The target is HsaA, the oxygenase subunit of a flavin-dependent monooxygenase from Sphingobacterium spiritivorum.

Target sequence: MTYSSHNIMQITKDQKNILESQIHASIAQQQLTTAQLELAYQEKWFKIWIPQELGGLGLKLSEGVRFLRDLAYIDGSLAWTITLCSGANLFVGFIDREKGKSVFADAKVCFGGSGMCSGRAYKTEGGYLVSGVWKYATGSPHLTHFTANVPVFDGDAACVDEKGQASFITIFADHTDVELIRDWNTFGLESTASHSFKLDNVFYCRQSGLFFST

Starting minibinder sequence: SSEFRRAAREAVSGLSGFPTTEDIEEIFEELEDYAEELEESGESLPEQVEKFLEVVYEVFFHFFH

Here is the predicted structure of the unmutated complex.
Amino acid sequence: MTYSSHNIMQITKDQKNILESQIHASIAQQQLTTAQLELAYQEKWFKIWIPQELGGLGLKLSEGVRFLRDLAYIDGSLAWTITLCSGANLFVGFIDREKGKSVFADAKVCFGGSGMCSGRAYKTEGGYLVSGVWKYATGSPHLTHFTANVPVFDGDAACVDEKGQASFITIFADHTDVELIRDWNTFGLESTASHSFKLDNVFYCRQSGLFFST
Amino acid sequence: SSEFRRAAREAVSGLSGFPTTEDIEEIFEELEDYAEELEESGESLPEQVEKFLEVVYEVFFHFFH
Repeated sequence: MTYSSHNIMQITKDQKNILESQIHASIAQQQLTTAQLELAYQEKWFKIWIPQELGGLGLKLSEGVRFLRDLAYIDGSLAWTITLCSGANLFVGFIDREKGKSVFADAKVCFGGSGMCSGRAYKTEGGYLVSGVWKYATGSPHLTHFTANVPVFDGDAACVDEKGQASFITIFADHTDVELIRDWNTFGLESTASHSFKLDNVFYCRQSGLFFST
Repeated sequence: SSEFRRAAREAVSGLSGFPTTEDIEEIFEELEDYAEELEESGESLPEQVEKFLEVVYEVFFHFFH
């Protein structure tokens, strides 16, 4: 098998040696090491699919997945974490354009969070007041923005759309608004650090550009 | 693609316990094939990645239920 014929992005021998040297430490501390994260930031591994004009690598889907497969051969938890975080960074396309440019000017920007729909987004003057707990936020210790799908409420009444299905918003919570519940203690995938996170009555105004509704 | 998602889910449903590095690598091999299918769909990259991650999340939840 010729690796170079299928991959436009390669893991160097020096990078492989660094990554392999960090596996045991990442398992022991149950999160990616500083060395793993710094290499990922330097090489833009969280920005595989982000356009080059936003500082990303701008790869096609399959080109990125092929690189992630090569990474998984070295460290499955690392590959898993980068897969979810790099995919979540594409949520920049759903936030206000100027806010997205500002957020992605940070070389360490890392979106992540939960795919589950949980908590409550209470309609209020100018926006929503959001509370809840979401499980399985892969990469949670290094995320800068937590994504969450939140059903909408008007008082105690759950809102529904025209088809009678639950109405919800998706928010991008700044990590400073998040309480991390360090409940990830598993045998296997330890370094994904897929902890739960909590929001307690955090306000999302319509002008912020940090939420959208479907 | 829903047949692929169904087949991927069935393949991991026989695994009990947490995945090994070899299991993760094999899962990514199947995900690569699905990614190529998504690219051929003509959908935008954000739509492709959204569908791709939906399958990744399904695989993830099988190991943590």

All structures and outcomes described here are computed predictions, and none has been measured in an experiment.

## Step 1: positions 31, 38 and 52

The binder receives Leu31→Phe + Leu38→Arg + Phe52→Tyr. In its second helix, Leu31 grazes the target's Val65 and Leu38 rests against the target's Leu61. Phe52, in the third helix, touches both.

Predicted affinity decreases sharply, and the starting design is kept. No reliable binding pose emerges. A charge and a hydroxyl group may be poorly tolerated beside this nonpolar patch, though any of the three replacements could be responsible.

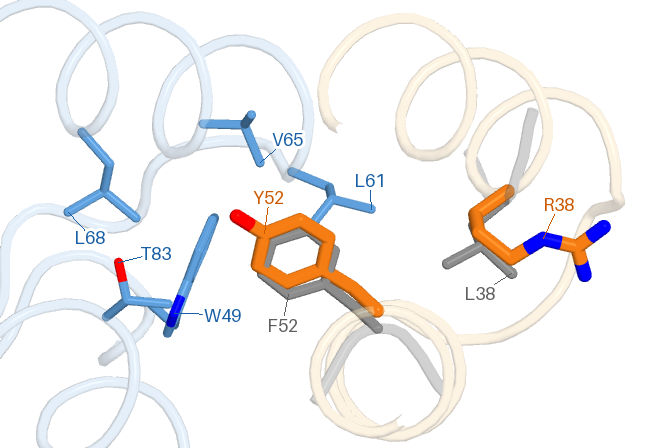
Phe52→Tyr and Leu38→Arg near the target's Trp49, Leu61 and Val65, with old side chains in gray, new ones in orange and target residues in blue. Only one of the repeated predictions is pictured each time, with dashes for its possible hydrogen bonds; a bond that most other predictions lack is treated as absent in the text.

## Step 2: positions 28 and 36

This step tries Phe28→Val + Glu36→Thr in the second helix. Phe28 lies against six target residues: Leu68, Arg69, Ala72, Ala79, Trp80 and Thr83. Glu36 forms a salt bridge with the target's Arg66.

The variant is predicted to bind much worse and is dropped. Val28 reaches only Arg69, Thr36 has no lasting partner, and the binder's Ile24, Glu29 and Glu32 lose packing too. Valine is probably too short to fill the space left by the ring, and threonine cannot supply the lost charge.

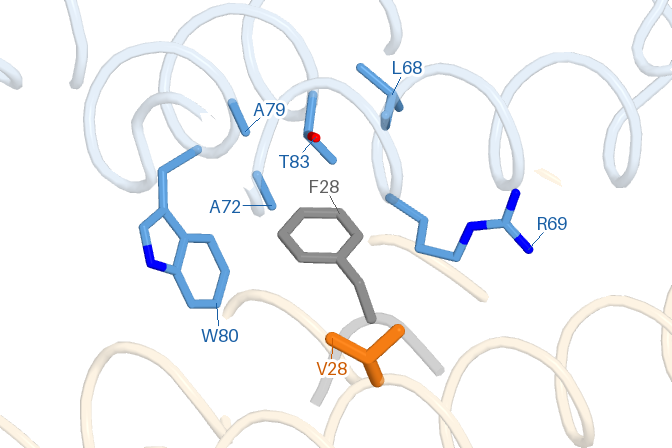
Phe28→Val among the target's Leu68, Arg69, Ala72, Ala79, Trp80 and Thr83.

## Step 3: positions 36 and 52

Glu36→Asp + Phe52→His alters the binder's salt bridge to Arg66 and the ring that covers the target's Leu61 and Val65.

A large decrease in predicted affinity follows, so the starting design stays. The variant cannot be placed on the target with confidence. Aspartate keeps the charge but has less reach, while histidine keeps a ring but makes it polar. Either could matter.

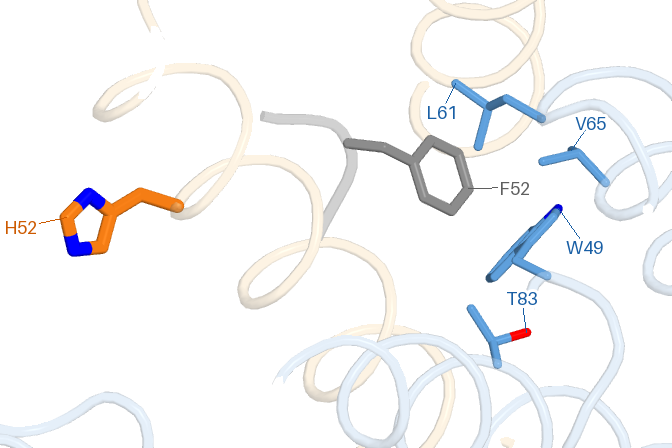
Phe52→His, overlaid on the earlier design's pose, near the target's Trp49, Leu61, Val65 and Thr83.

## Step 4: positions 46 and 53

Pro46→Ser + Leu53→Met changes the third helix. Pro46 has no consistent contact with the target, and Leu53 sits against the target's Gly87.

Predicted affinity increases, making this the best design so far. Met53 keeps Gly87 and adds the target's Leu84, while Ser46 still has no regular partner. Methionine's longer, flexible chain may fit this surface more closely, although removing a proline could also help the helix.

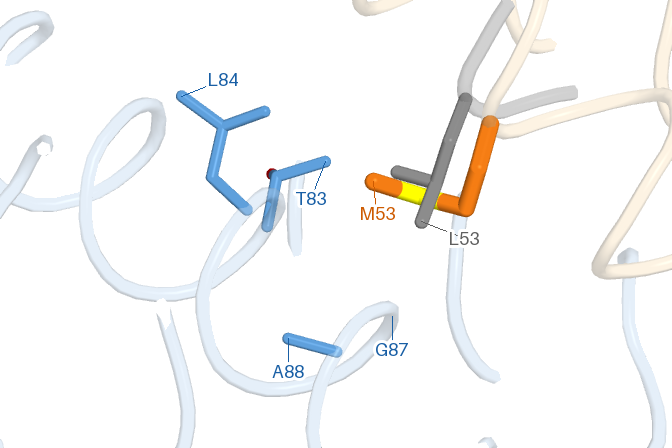
Leu53→Met beside the target's Thr83, Leu84, Gly87 and Ala88.

## Step 5: positions 39 and 61

Next comes Glu39→Asp + Phe61→Arg. Glu39, in the second helix, touches and hydrogen-bonds to the target's Ser62. The binder's Phe61, late in the third helix, leans on the target's Tyr136.

Predicted affinity is essentially unchanged, and neither replacement is adopted. Asp39 bonds to both the side chain and the backbone of Ser62. Arg61 loses Tyr136, but the binder's Phe64 gains a backbone hydrogen bond to it, and Ile24 and Phe64 both pick up the target's Leu189. These gains may offset the loss.

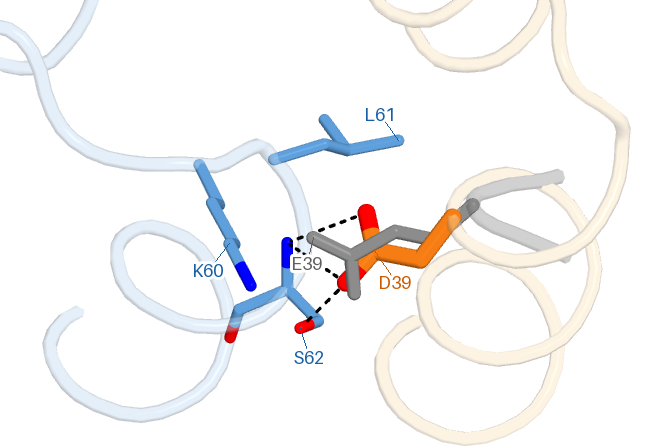
Glu39→Asp beside the target's Lys60, Leu61 and Ser62.

## Step 6: positions 28 and 32

The replacements are Phe28→Lys + Glu32→Pro. Phe28 occupies the site between the target's Leu68 and Trp80. One turn along, Glu32 touches the target's Val65 and forms salt bridges with Arg66 and Arg69.

This pair is predicted to bind far worse and is discarded. No dependable pose is found. Lysine would bring a positive charge into a mostly nonpolar site beside Arg69, and proline would remove the salt bridges and probably distort the helix.

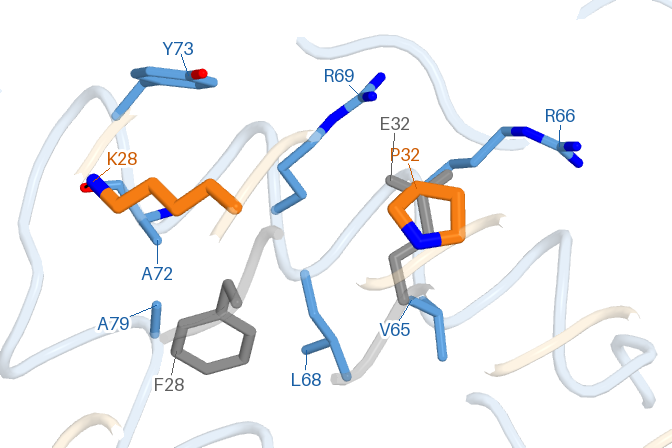
Phe28→Lys and Glu32→Pro near the target's Val65, Arg66, Leu68, Arg69, Ala72 and Tyr73.

## Step 7: positions 25, 52 and 60

This step makes Glu25→Asp + Phe52→Glu + Phe60→Asp. Glu25, in the second helix, lies against the target's Tyr73. Phe52 covers the target's Leu61 and Val65, and the binder's Phe60 contacts Trp80, Leu84 and Tyr136.

Predicted affinity decreases steeply, and the step 4 design remains in place. The variant has no well-defined pose. A likely cause is the exchange of two hydrophobic rings for carboxylates, which are costly to bury without a positive partner.

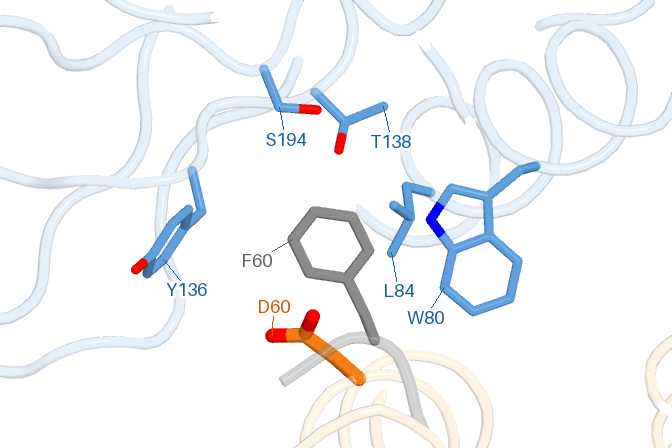
Phe60→Asp, overlaid on the earlier design's pose, near the target's Trp80, Leu84, Tyr136 and Thr138.

## Step 8: positions 35 and 45

In Ala35→Arg + Leu45→Met, both original residues touch the target's Leu61. Ala35, in the second helix, also meets the target's Val65, and Leu45, early in the third, meets the target's Lys60.

The design is predicted to bind much worse and is set aside. Its position on the target is uncertain. Leucine to methionine is a mild change, so suspicion falls on the long, charged arginine taking the place of a small alanine, though this step does not isolate it.

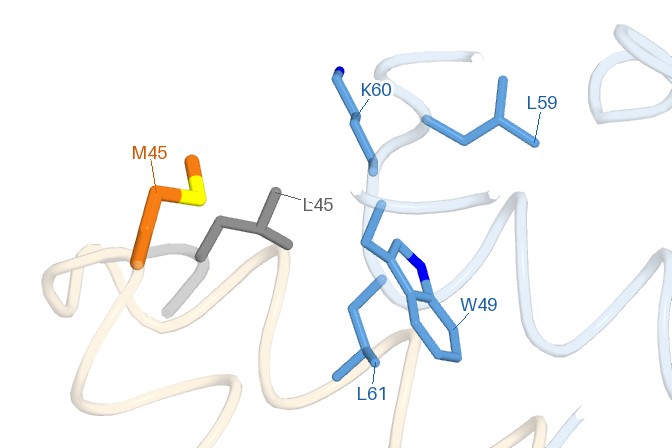
Leu45→Met, overlaid on the earlier design's pose, near the target's Trp49, Leu59, Lys60 and Leu61.

## Step 9: positions 29 and 49

Glu29→Leu + Val49→Trp changes one residue in each interface helix. Glu29 hydrogen-bonds to the target's Tyr73, and the binder's Val49 nestles against the target's Trp49 and Leu90.

The result is a large decrease in predicted affinity, and both replacements are rejected. Leu29 touches Arg69 but cannot make the hydrogen bond. The new tryptophan reaches the target's Gly87, Leu90, Phe91 and Phe94, yet the binder's Leu45 loses Leu61 and its Val56 loses Trp80. The bulky ring may wedge the third helix away from its other partners.

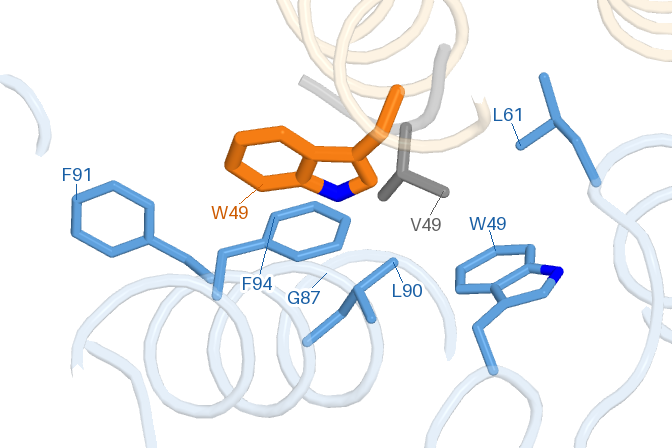
The binder's Val49→Trp among the target's Trp49, Leu61, Gly87, Leu90, Phe91 and Phe94.

## Step 10: positions 18 and 21

Here the binder takes Phe18→Pro + Thr21→Asn. Phe18, in the loop before the second helix, spreads over the target's Trp184, Thr186, Phe187 and Gly188. Thr21, at the start of that helix, has no stable contact.

The variant is predicted to bind better and becomes the best design so far. Pro18 retains only Phe187, but Asn21 hydrogen-bonds to the backbone of the target's Gly76, and the binder's Ile24 and Phe64 gain Leu189. The new bond may anchor the end of the helix while proline stiffens the loop, together outweighing the lost ring.

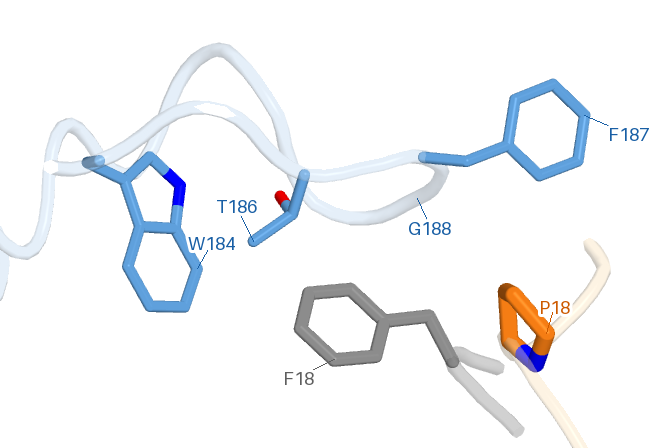
Phe18→Pro beside the target's Trp184, Thr186, Phe187 and Gly188.

## Step 11: positions 28 and 45

This step pairs Phe28→Gln + Leu45→Phe. Phe28 still holds its broad set of partners, including the target's Leu68, Ala79 and Trp80, while Leu45 touches only the target's Leu61.

Predicted affinity decreases, so the step 10 design stands. Gln28 keeps Leu68 and Arg69 and hydrogen-bonds to Thr83, but gives up Ala72, Ala79 and Trp80. Phe45 adds the target's Leu90, and the binder's Ile27 and Leu31 now meet Trp80. These gains probably fail to repay the cost of a polar amide in a largely nonpolar site.

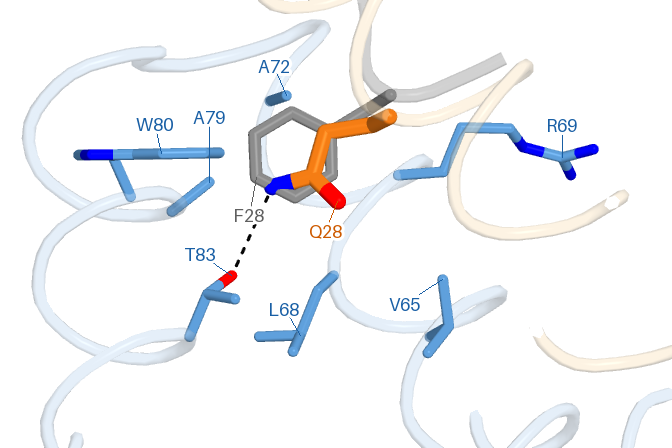
Phe28→Gln among the target's Leu68, Arg69, Ala72, Ala79, Trp80 and Thr83.

## Step 12: positions 49, 56 and 60

Val49→Met + Val56→Ala + Phe60→Met runs along the third helix. Val49 touches the target's Trp49 and Leu90, Val56 touches Trp80, Thr83 and Leu84, and Phe60 touches Trp80 and Tyr136.

The variant is predicted to bind about as well, and it is not carried forward. Met49 adds the target's Leu61 and Phe91, and Met60 adds Thr138. Ala56 only brushes Trp80 and Leu84, and the binder's Tyr57 loses Leu84. Closer packing by the methionines may balance the gap left by alanine.

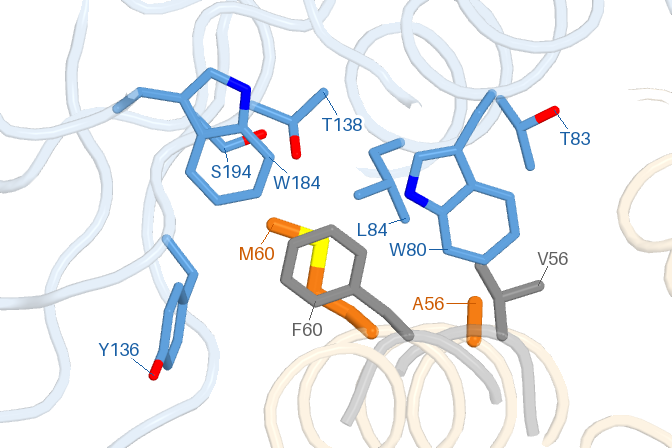
Phe60→Met and Val56→Ala near the target's Trp80, Thr83, Leu84, Tyr136 and Thr138.

## Step 13: positions 25, 45 and 49

The combination here is Glu25→Phe + Leu45→Phe + Val49→Met. On the target, Glu25 contacts Tyr73, Leu45 contacts Leu61, and Val49 contacts Trp49 and Leu90.

An increase in predicted affinity makes this the best design so far. Phe25 lies across the target's Arg69, Ala72 and Tyr73, although the binder's Glu29 loses its hydrogen bond to Tyr73. Phe45 reaches the target's Trp49, Lys60, Leu61, Leu90 and Phe94, and Met49 adds Leu61. Burying more nonpolar surface at both ends of the site is the likely benefit. Phe45 and Met49 each appeared earlier with other replacements and no overall gain, so individual credit remains uncertain.

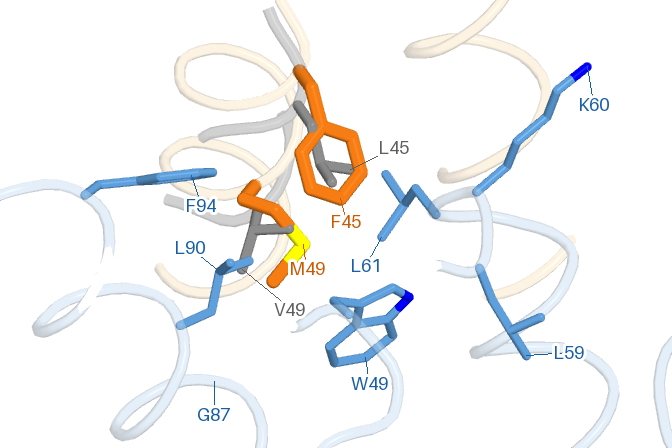
Leu45→Phe and Val49→Met among the target's Trp49, Lys60, Leu61, Leu90 and Phe94.

## Step 14: positions 28, 46 and 48

This step introduces Phe28→Met + Ser46→Met + Gln48→Trp. Phe28 fills its site beside the target's Trp80. In the third helix, Ser46 now touches the target's Phe94, and Gln48 skims Leu61.

Predicted affinity holds level, and the step 13 design is retained. Met28 keeps Leu68, Arg69 and Trp80, Met46 adds Leu90, and Trp48 makes only glancing contact. Methionine, being long and nonpolar, seems to stand in for Phe28 better than valine, lysine or glutamine, though Met46 could be masking a loss.

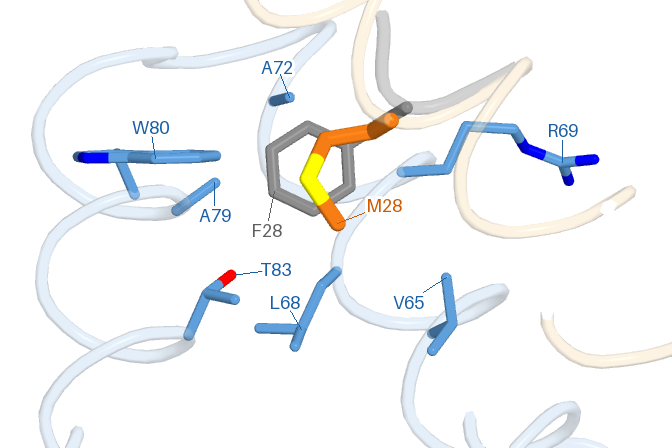
Phe28→Met among the target's Leu68, Arg69, Ala72, Ala79, Trp80 and Thr83.

## Step 15: positions 34 and 65

The binder receives Tyr34→Leu + His65→Asn. Tyr34, in the second helix, has no persistent contact, and the C-terminal His65 rests on the target's Tyr136.

There is no appreciable change in predicted affinity, so the pair is left out. Leu34 also finds no partner, and Asn65 trades packing for a hydrogen bond to Tyr136, apparently an even exchange.

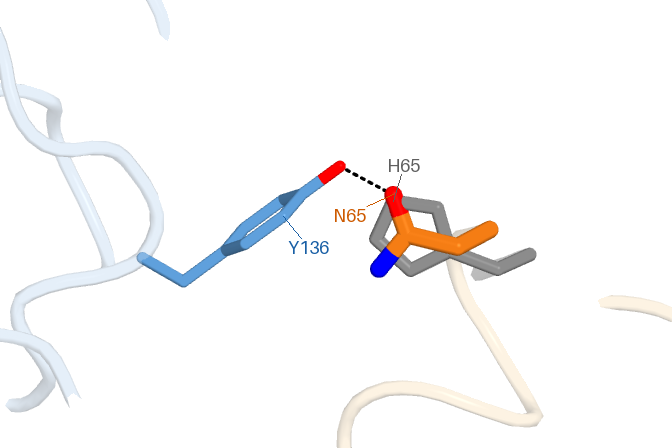
His65→Asn beside the target's Tyr136.

## What this target wants from a binder

The best design overall comes from step 13 and is predicted to bind far better than the starting one. It carries Phe18→Pro + Thr21→Asn + Glu25→Phe + Leu45→Phe + Pro46→Ser + Val49→Met + Leu53→Met.

Final sequence: SSEFRRAAREAVSGLSGPPTNEDIFEIFEELEDYAEELEESGESFSEQMEKFMEVVYEVFFHFFH

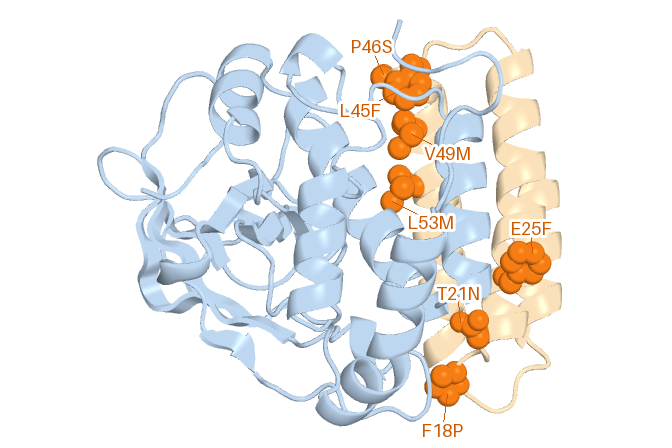
The whole final complex, with the target in pale blue, the binder in pale orange and the side chains that differ from the start as orange spheres.

The predictions favor a hydrophobic core across two binder helices. Position 28 suits a large nonpolar side chain against the target's Leu68 and Trp80, with phenylalanine making the widest contact. Phe52 and the small Ala35 cover the target's Leu61 and Val65, while Val56 and Phe60 lie against Trp80. The favored designs extend this core with Phe45 and Met49 near the target's Trp49 and Leu90, Met53 near Leu84, and Phe25 over Tyr73.

Around the core, the predictions favor keeping Glu32 and Glu36 opposite the target's Arg66, with Glu32 also reaching Arg69, and an acidic residue at 39 to bond with Ser62. Asn21, introduced with Pro18, bonds to the target's backbone at Ala72, Tyr73 and Gly76 in the final complex. Binder positions 34, 48, 61 and 65 appear more forgiving.

The modelled losses argue against small or polar residues at binder position 28, polar or charged ones at 52, aspartate at 60, arginine at 35 or 38, proline at 32 and tryptophan at 49. Each was tried alongside other replacements, so these cautions are inferences.